Designing a small binder for a bacterial DUF2283 protein

The target is a bacterial protein containing a DUF2283 domain, a domain of unknown function. The site is a largely hydrophobic surface of strands, bordered by loops and short helical stretches.

Target sequence: MRIRYDPEVDAMYVYIQGTPGEKVHHTQELEDGFAVDFRADGSVFGIEILDASRRLGFPRGCPEVSLEQIAFREVPTR

The starting binder is a three-helix miniprotein of 71 residues: GKKEKLSIKEEIEYAKSFYTEEEVEKNEKEIDDYFEKITKKVNLSKKQKELLYLIFLFLVFVIPVFMKLLQ

Predicted starting complex, target first:
Amino acid sequence: MRIRYDPEVDAMYVYIQGTPGEKVHHTQELEDGFAVDFRADGSVFGIEILDASRRLGFPRGCPEVSLEQIAFREVPTR
Amino acid sequence: GKKEKLSIKEEIEYAKSFYTEEEVEKNEKEIDDYFEKITKKVNLSKKQKELLYLIFLFLVFVIPVFMKLLQ
Repeated sequence: MRIRYDPEVDAMYVYIQGTPGEKVHHTQELEDGFAVDFRADGSVFGIEILDASRRLGFPRGCPEVSLEQIAFREVPTR
Repeated sequence: GKKEKLSIKEEIEYAKSFYTEEEVEKNEKEIDDYFEKITKKVNLSKKQKELLYLIFLFLVFVIPVFMKLLQ
């Protein structure tokens, strides 16, 4: 999982199984300013969040962010 | 050891320590309600639902704590 925040437009993108150079297959908007992107195989490419500081409850004025994690892991069942 | 990277689940549990029990319960209930609404609109597999739920937990619990530390 990789997270990018752009303070200029207050937008956050969460790459789940997609990569920045890869093309999104299709997008489903869940509500205005909140969308889920899919890969061709139906896996979740990523999530787009507009108005991110307000939606997620962090202060405006936070800097540009790029969070990187090792390859995304499946959640084990309990 | 923690010389390596935390799993997403471990990061969520660590972030919850910054909240009261009431805040955790409130946030989890809001996530559950929202997740139910979304999964009705989008046809997802069991594995995709479990993954998306963890992502929602991460966004609600971890991101606000992390972003406050950057200020």

Nothing here is measured: both the structures and the effects on binding are computer predictions. Each variant is built from, and compared with, the best design so far, which we call the reference.

1. I55L changes a residue in the binder's third helix that rests against target M1, I16 and F72. The variant is predicted to associate less readily than the reference. The binder shifts, and leucine keeps target I16 but trades M1 and F72 for I47. Isoleucine's branch near the backbone may fit this spot better.

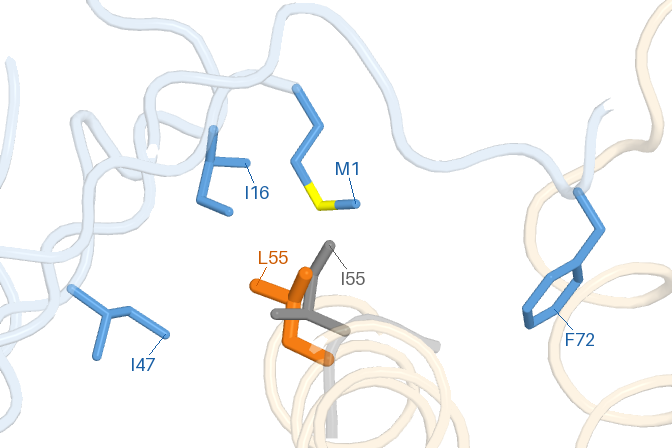
I55L beside target M1, I16, I47 and F72, with the old side chain gray, the new one orange and target residues blue. Dashes in these pictures mark polar contacts in a single prediction; some don't hold up in repeat predictions, and the text doesn't count them.

2. L51M replaces a leucine one turn earlier, which lies against target I16 and F72. The variant gains a great deal of predicted affinity and becomes the reference. Methionine settles on target V44, and the binder moves so that its Y14 and A15 meet target F72. The longer, flexible side chain probably allows a better overall seating.

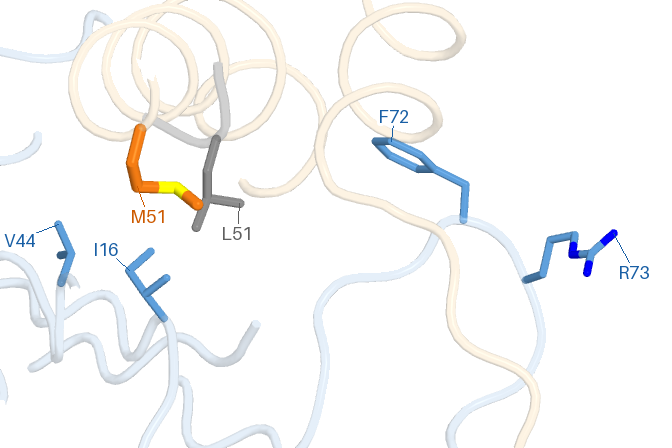
L51M with target I16, V44, F72 and R73.

3. M67K and L69A alter the end of the third helix. Binder M67 nestles among target Y5, M12, F58, C62 and V65, while binder L69 touches target F72. Computed binding is much weaker. The binder sits differently, with lysine finding no stable partner and alanine only grazing the target. A charge in that oily pocket is a plausible cause, though both changes may contribute.

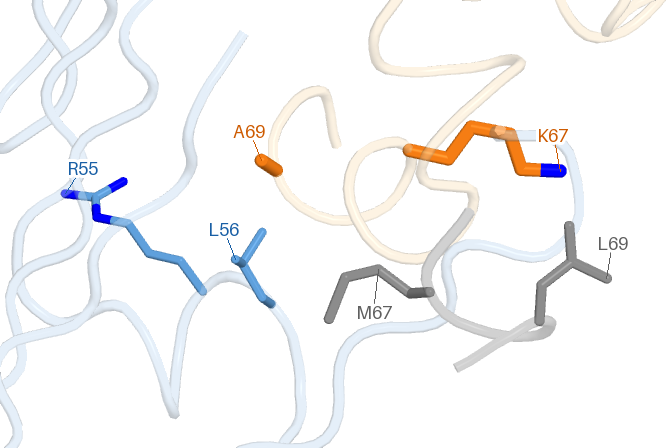
M67K and L69A near target R55 and L56, with the old binder overlaid on the new pose.

4. P64V and M67R replace a proline that brushes target L56, G57 and F58, along with the same pocket methionine. In the model, the pair seems to hurt binding badly. The binder shifts, valine just skims target R73, and arginine makes no lasting contact. Losing the pocket again looks costly, but removing proline could also reshape the helix.

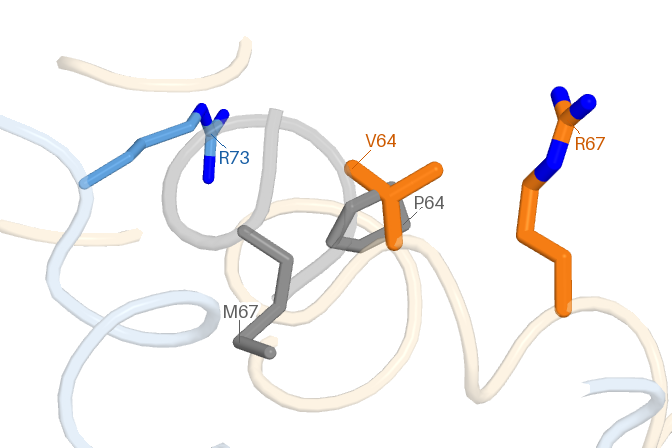
P64V and M67R near target R73, with the old binder overlaid on the new pose.

5. I55L, L59I, V65I and L70F all fall in the third helix. Binder I55 touches target I16, V44 and I47; binder L59, target F34 and I49; binder V65, target F72; and binder L70, target P63. Of the two designs, the reference is predicted to bind far better. The new residues keep or extend those contacts, but neighbors lose target I3, F58 and P59. The altered shapes may disturb the helix's fit, with no single change clearly responsible.

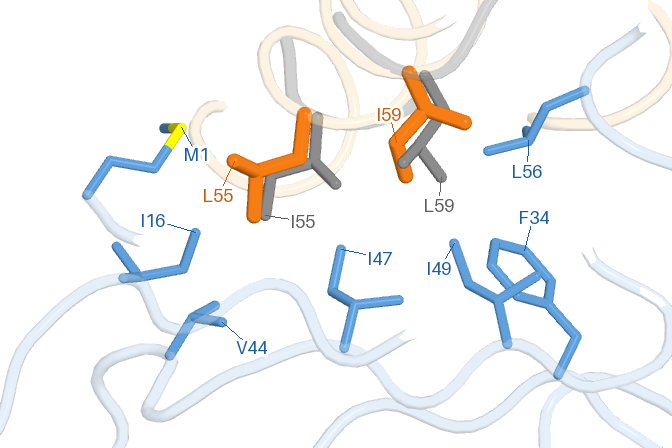
L59I and I55L with target I16, F34, V44, I47, I49 and L56.

6. F58I removes a binder ring that leans on target M1 and I70. Introduced into the reference, it produces essentially no net change in predicted binding and is not kept. Isoleucine holds on to target M1 but loses I70, suggesting that a smaller hydrophobic group is enough here.

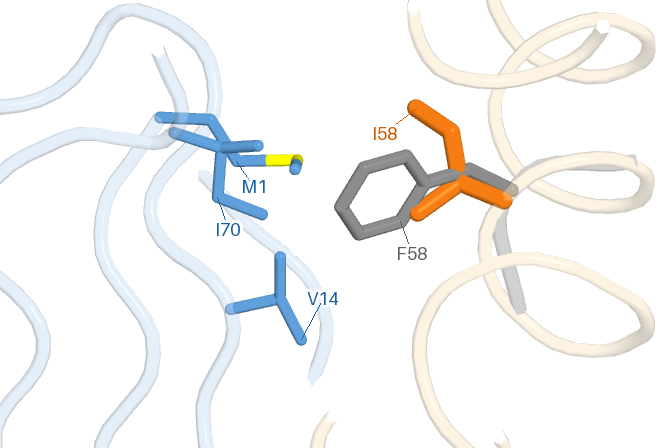
F58I with target M1, V14 and I70.

7. G1D changes the binder's first residue, which has no regular partner, and L59R replaces the leucine on target F34 and I49. The variant is expected to associate far less readily than the reference. No reliable bound arrangement emerges. Arginine on a hydrophobic patch is the likelier problem, although neither change is tested alone.

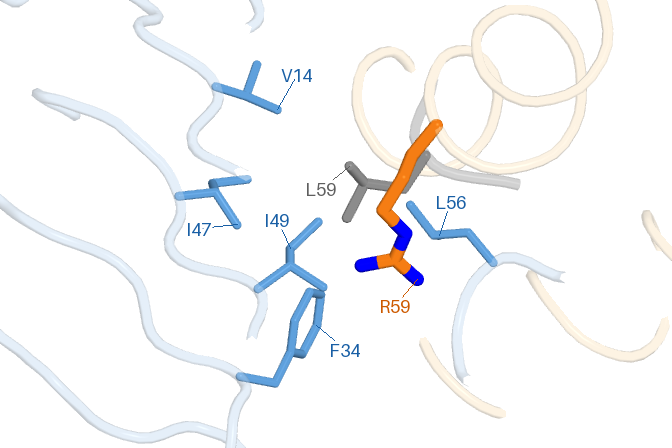
L59R with target V14, F34, I47, I49 and L56.

8. E11W replaces a first-helix glutamate that grazes target I70, A71 and F72, and L44F replaces a loop leucine on target F38. The variant gains predicted affinity and is the new reference. Tryptophan lies against target F72, while phenylalanine spans target Q28, L30 and F38. Both rings plausibly cover more nonpolar surface, and their contributions cannot be separated.

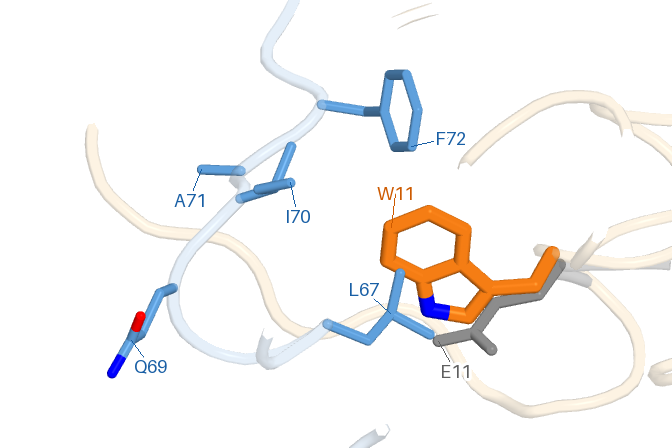
E11W with target L67, Q69, I70, A71 and F72.

9. M67R, this time alone, replaces the methionine among target Y5, M12, F58, C62 and V65. The computed result is far weaker binding, with no dependable placement on the target. This change is therefore enough to do the damage. As with lysine, the likely reason is that a charged group cannot shed its water cheaply to enter a hydrophobic pocket.

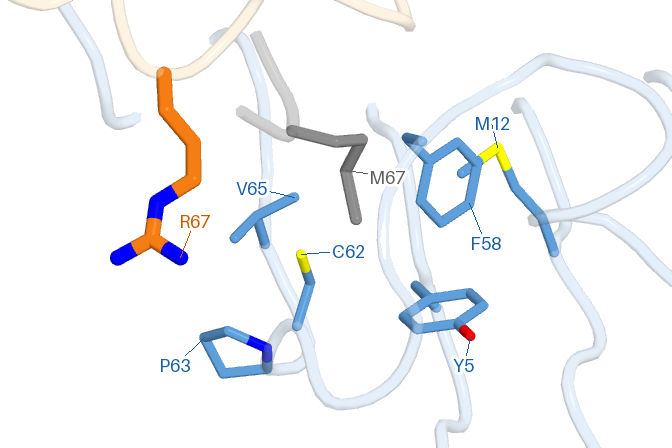
M67R with target Y5, M12, F58, C62 and V65, the variant overlaid on the earlier design's pose.

10. M51F and F66I replace binder residues resting on target V44 and L67, respectively. Together they seem to hurt modelled binding. The new phenylalanine touches target I16 as well as V44, but isoleucine only skims target I3, L67 and I70. Looser packing at binder position 66 may outweigh the added contact.

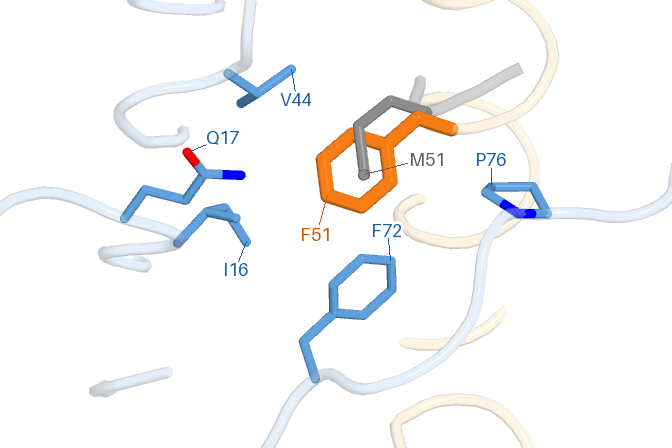
M51F with target I16, Q17, V44 and F72.

11. M51F and F66I return alongside V42I and V60Y. Binder V42 touches target Q28, and binder V60 has no steady partner. Of the two designs, the variant is the better predicted binder, so all four changes carry forward. Binder I42 adds target L30, binder Y60 reaches target L56, and binder I66 now sits on target I70 and F72. Since M51F and F66I lose ground by themselves, V42I, V60Y or both tip the balance, perhaps by widening the hydrophobic contact.

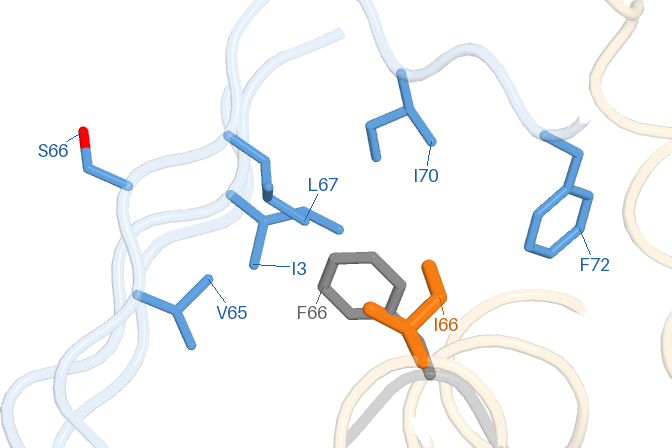
F66I with target I3, V65, L67, I70 and F72.

12. L6E changes a leucine in the binder's opening loop that only brushes target F72. Introduced into the reference, it produces a large loss in predicted binding. Glutamate finds no partner, the binder shifts, and its F44 leaves target Q28 and L30. The old contact is too slight to explain this, so the leucine may instead support the binder's own shape.

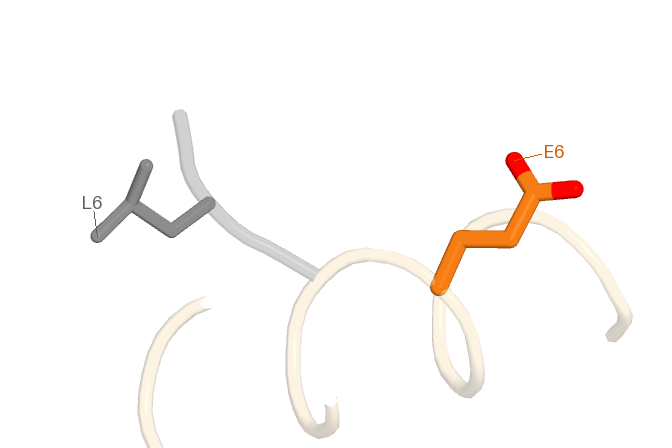
L6E, with the old binder overlaid on the new pose and no target residue near enough to show.

13. G1P, I8Y, Y34F and Q48K come together. Binder G1 is free, and binder I8 touches target M1. Binder Y34 lies on target F34 and hydrogen-bonds to E31, while binder Q48 rests on target F38 and bonds to the G42 backbone. The variant is predicted to associate much less readily than the reference. Proline stays free, tyrosine adds target F72 and P76, and lysine keeps glutamine's contacts. Phenylalanine lacks the hydroxyl that bonds to target E31, which may be part of the cost.

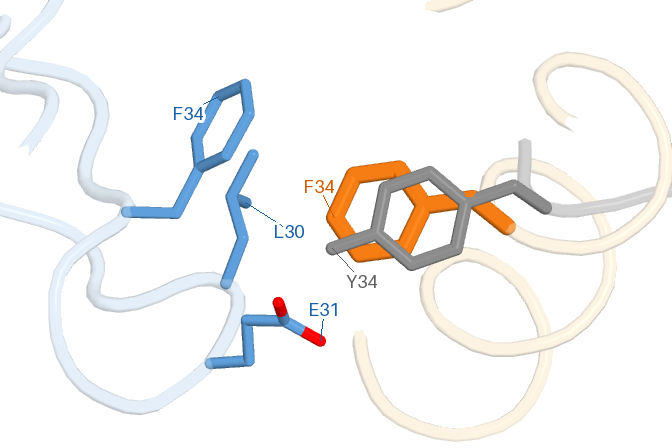
Y34F with target L30, E31 and F34.

14. F44Y adds a hydroxyl to the binder ring spanning target Q28, L30 and F38. The variant loses much of its predicted affinity. Tyrosine retains only target F38, and nearby binder I42 and Q48 also lose contacts. The polar tip probably fits poorly in this snug, mostly nonpolar corner.

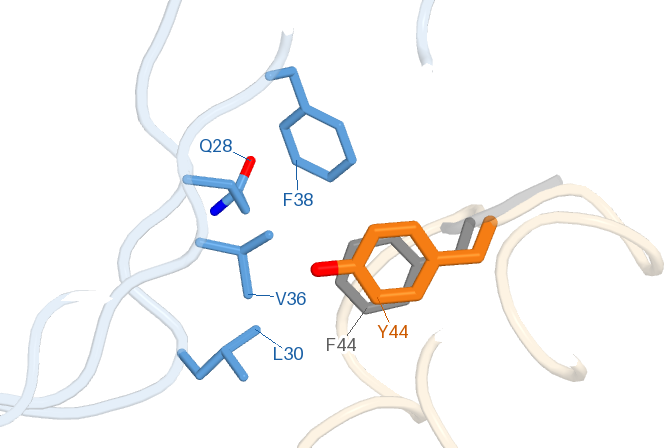
F44Y with target Q28, L30, V36 and F38.

15. L6V, Y14E, Q48K and F56L span the binder. Its L6 grazes target F72 and its Y14 rests there, its Q48 meets target F38 and G42, and its F56 covers target L30 and F34. Computed binding is far weaker. The binder shifts: valine and glutamate have no partners, lysine keeps only the backbone bond, and leucine scarcely reaches target F34. Losing two aromatic contacts is a reasonable explanation, but no change is isolated.

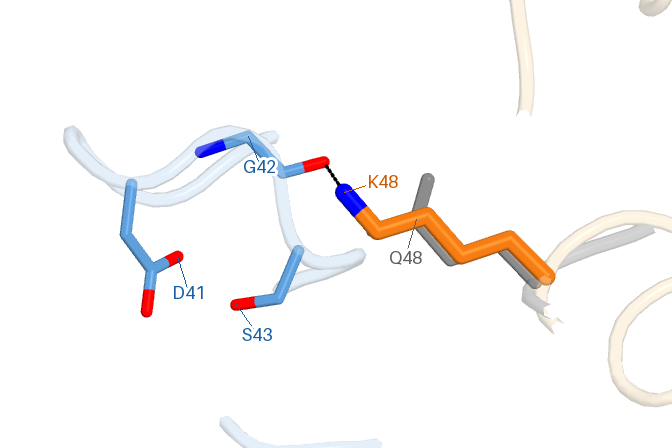
Q48K with target D41, G42 and S43, the old binder overlaid on the new pose.

16. K3L and L54E change binder residues in the opening loop and third helix, neither in steady contact with the target. The pair seems to hurt predicted binding. Leucine picks up target F72 and E74, while glutamate remains unpartnered. These contacts do not account for the loss.

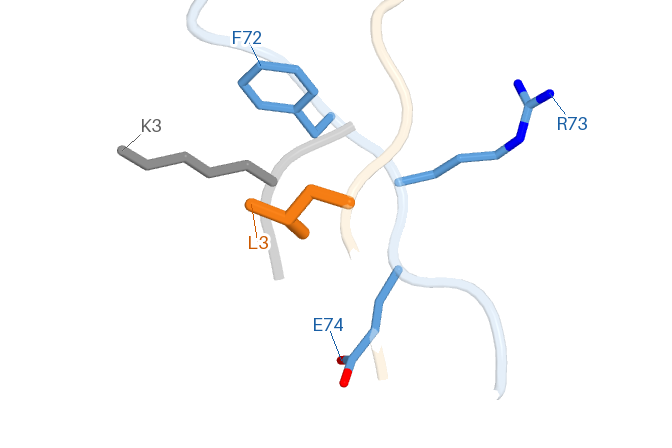
K3L with target F72, R73 and E74, the old binder overlaid on the new pose.

17. K3I, Y34F, P64R and Q71F are combined. Binder K3 is free, and binder Y34 meets target E31 and F34. Binder P64 brushes target L56, G57 and F58, and binder Q71 touches target P59 and C62. Of the two designs, the reference is expected to bind much better. Isoleucine stays free, arginine bonds to the backbone of target L56, and F71 adds target G61. However, binder F34 loses the hydrogen bond to target E31, and binder I63 and K68 slip off target F58 and P59. Those losses may outweigh the gains.

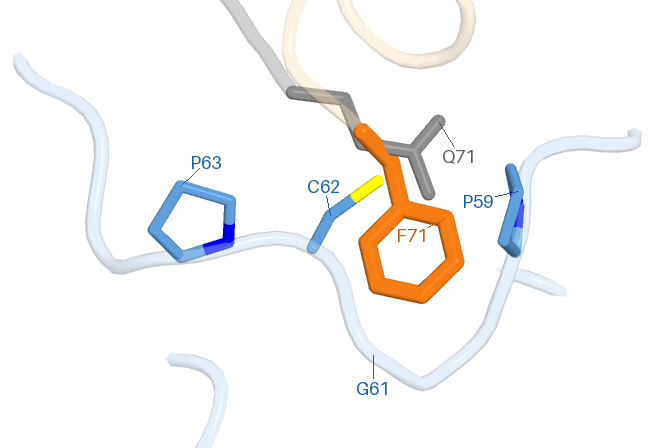
Q71F with target P59, G61, C62 and P63.

The best design is variant 11, which carries E11W, V42I, L44F, M51F, V60Y and F66I. Its interface is modelled with confidence, and it is predicted to bind far better than the starting design.

Final sequence: GKKEKLSIKEWIEYAKSFYTEEEVEKNEKEIDDYFEKITKKINFSKKQKEFLYLIFLFLYFVIPVIMKLLQ

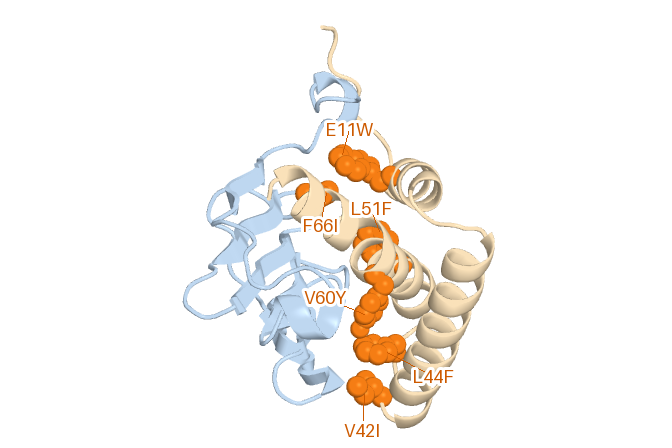
The final complex, with the target pale blue, the binder pale orange and side chains that differ from the start as orange spheres.

The predictions favor a closely fitted hydrophobic face along the binder's third helix. Binder M67 fills the pocket around target Y5, M12 and F58, and binder L59 covers target F34 and I49. Near target I16 and V44, the binder does better with isoleucine than leucine at 55, and with methionine than leucine at 51, where phenylalanine also works in combination. Binder position 58 accepts phenylalanine or isoleucine.

Around that core, the favored design puts the rings of W11 and Y14 against target F72, I42 and F44 against target Q28 and L30, F56 on target F34, and Y60 on target L56. Binder Y34 and Q48 supply hydrogen bonds to target E31 and G42. The evidence for most of these comes from combined changes.

The clearest things to avoid in the binder are a positive charge at 67, a hydroxyl on the ring at 44 and glutamate at 6. Arginine at 59 and removal of P64 are also suspect. Added contacts alone do not ensure better predicted binding, especially when the existing packing loosens.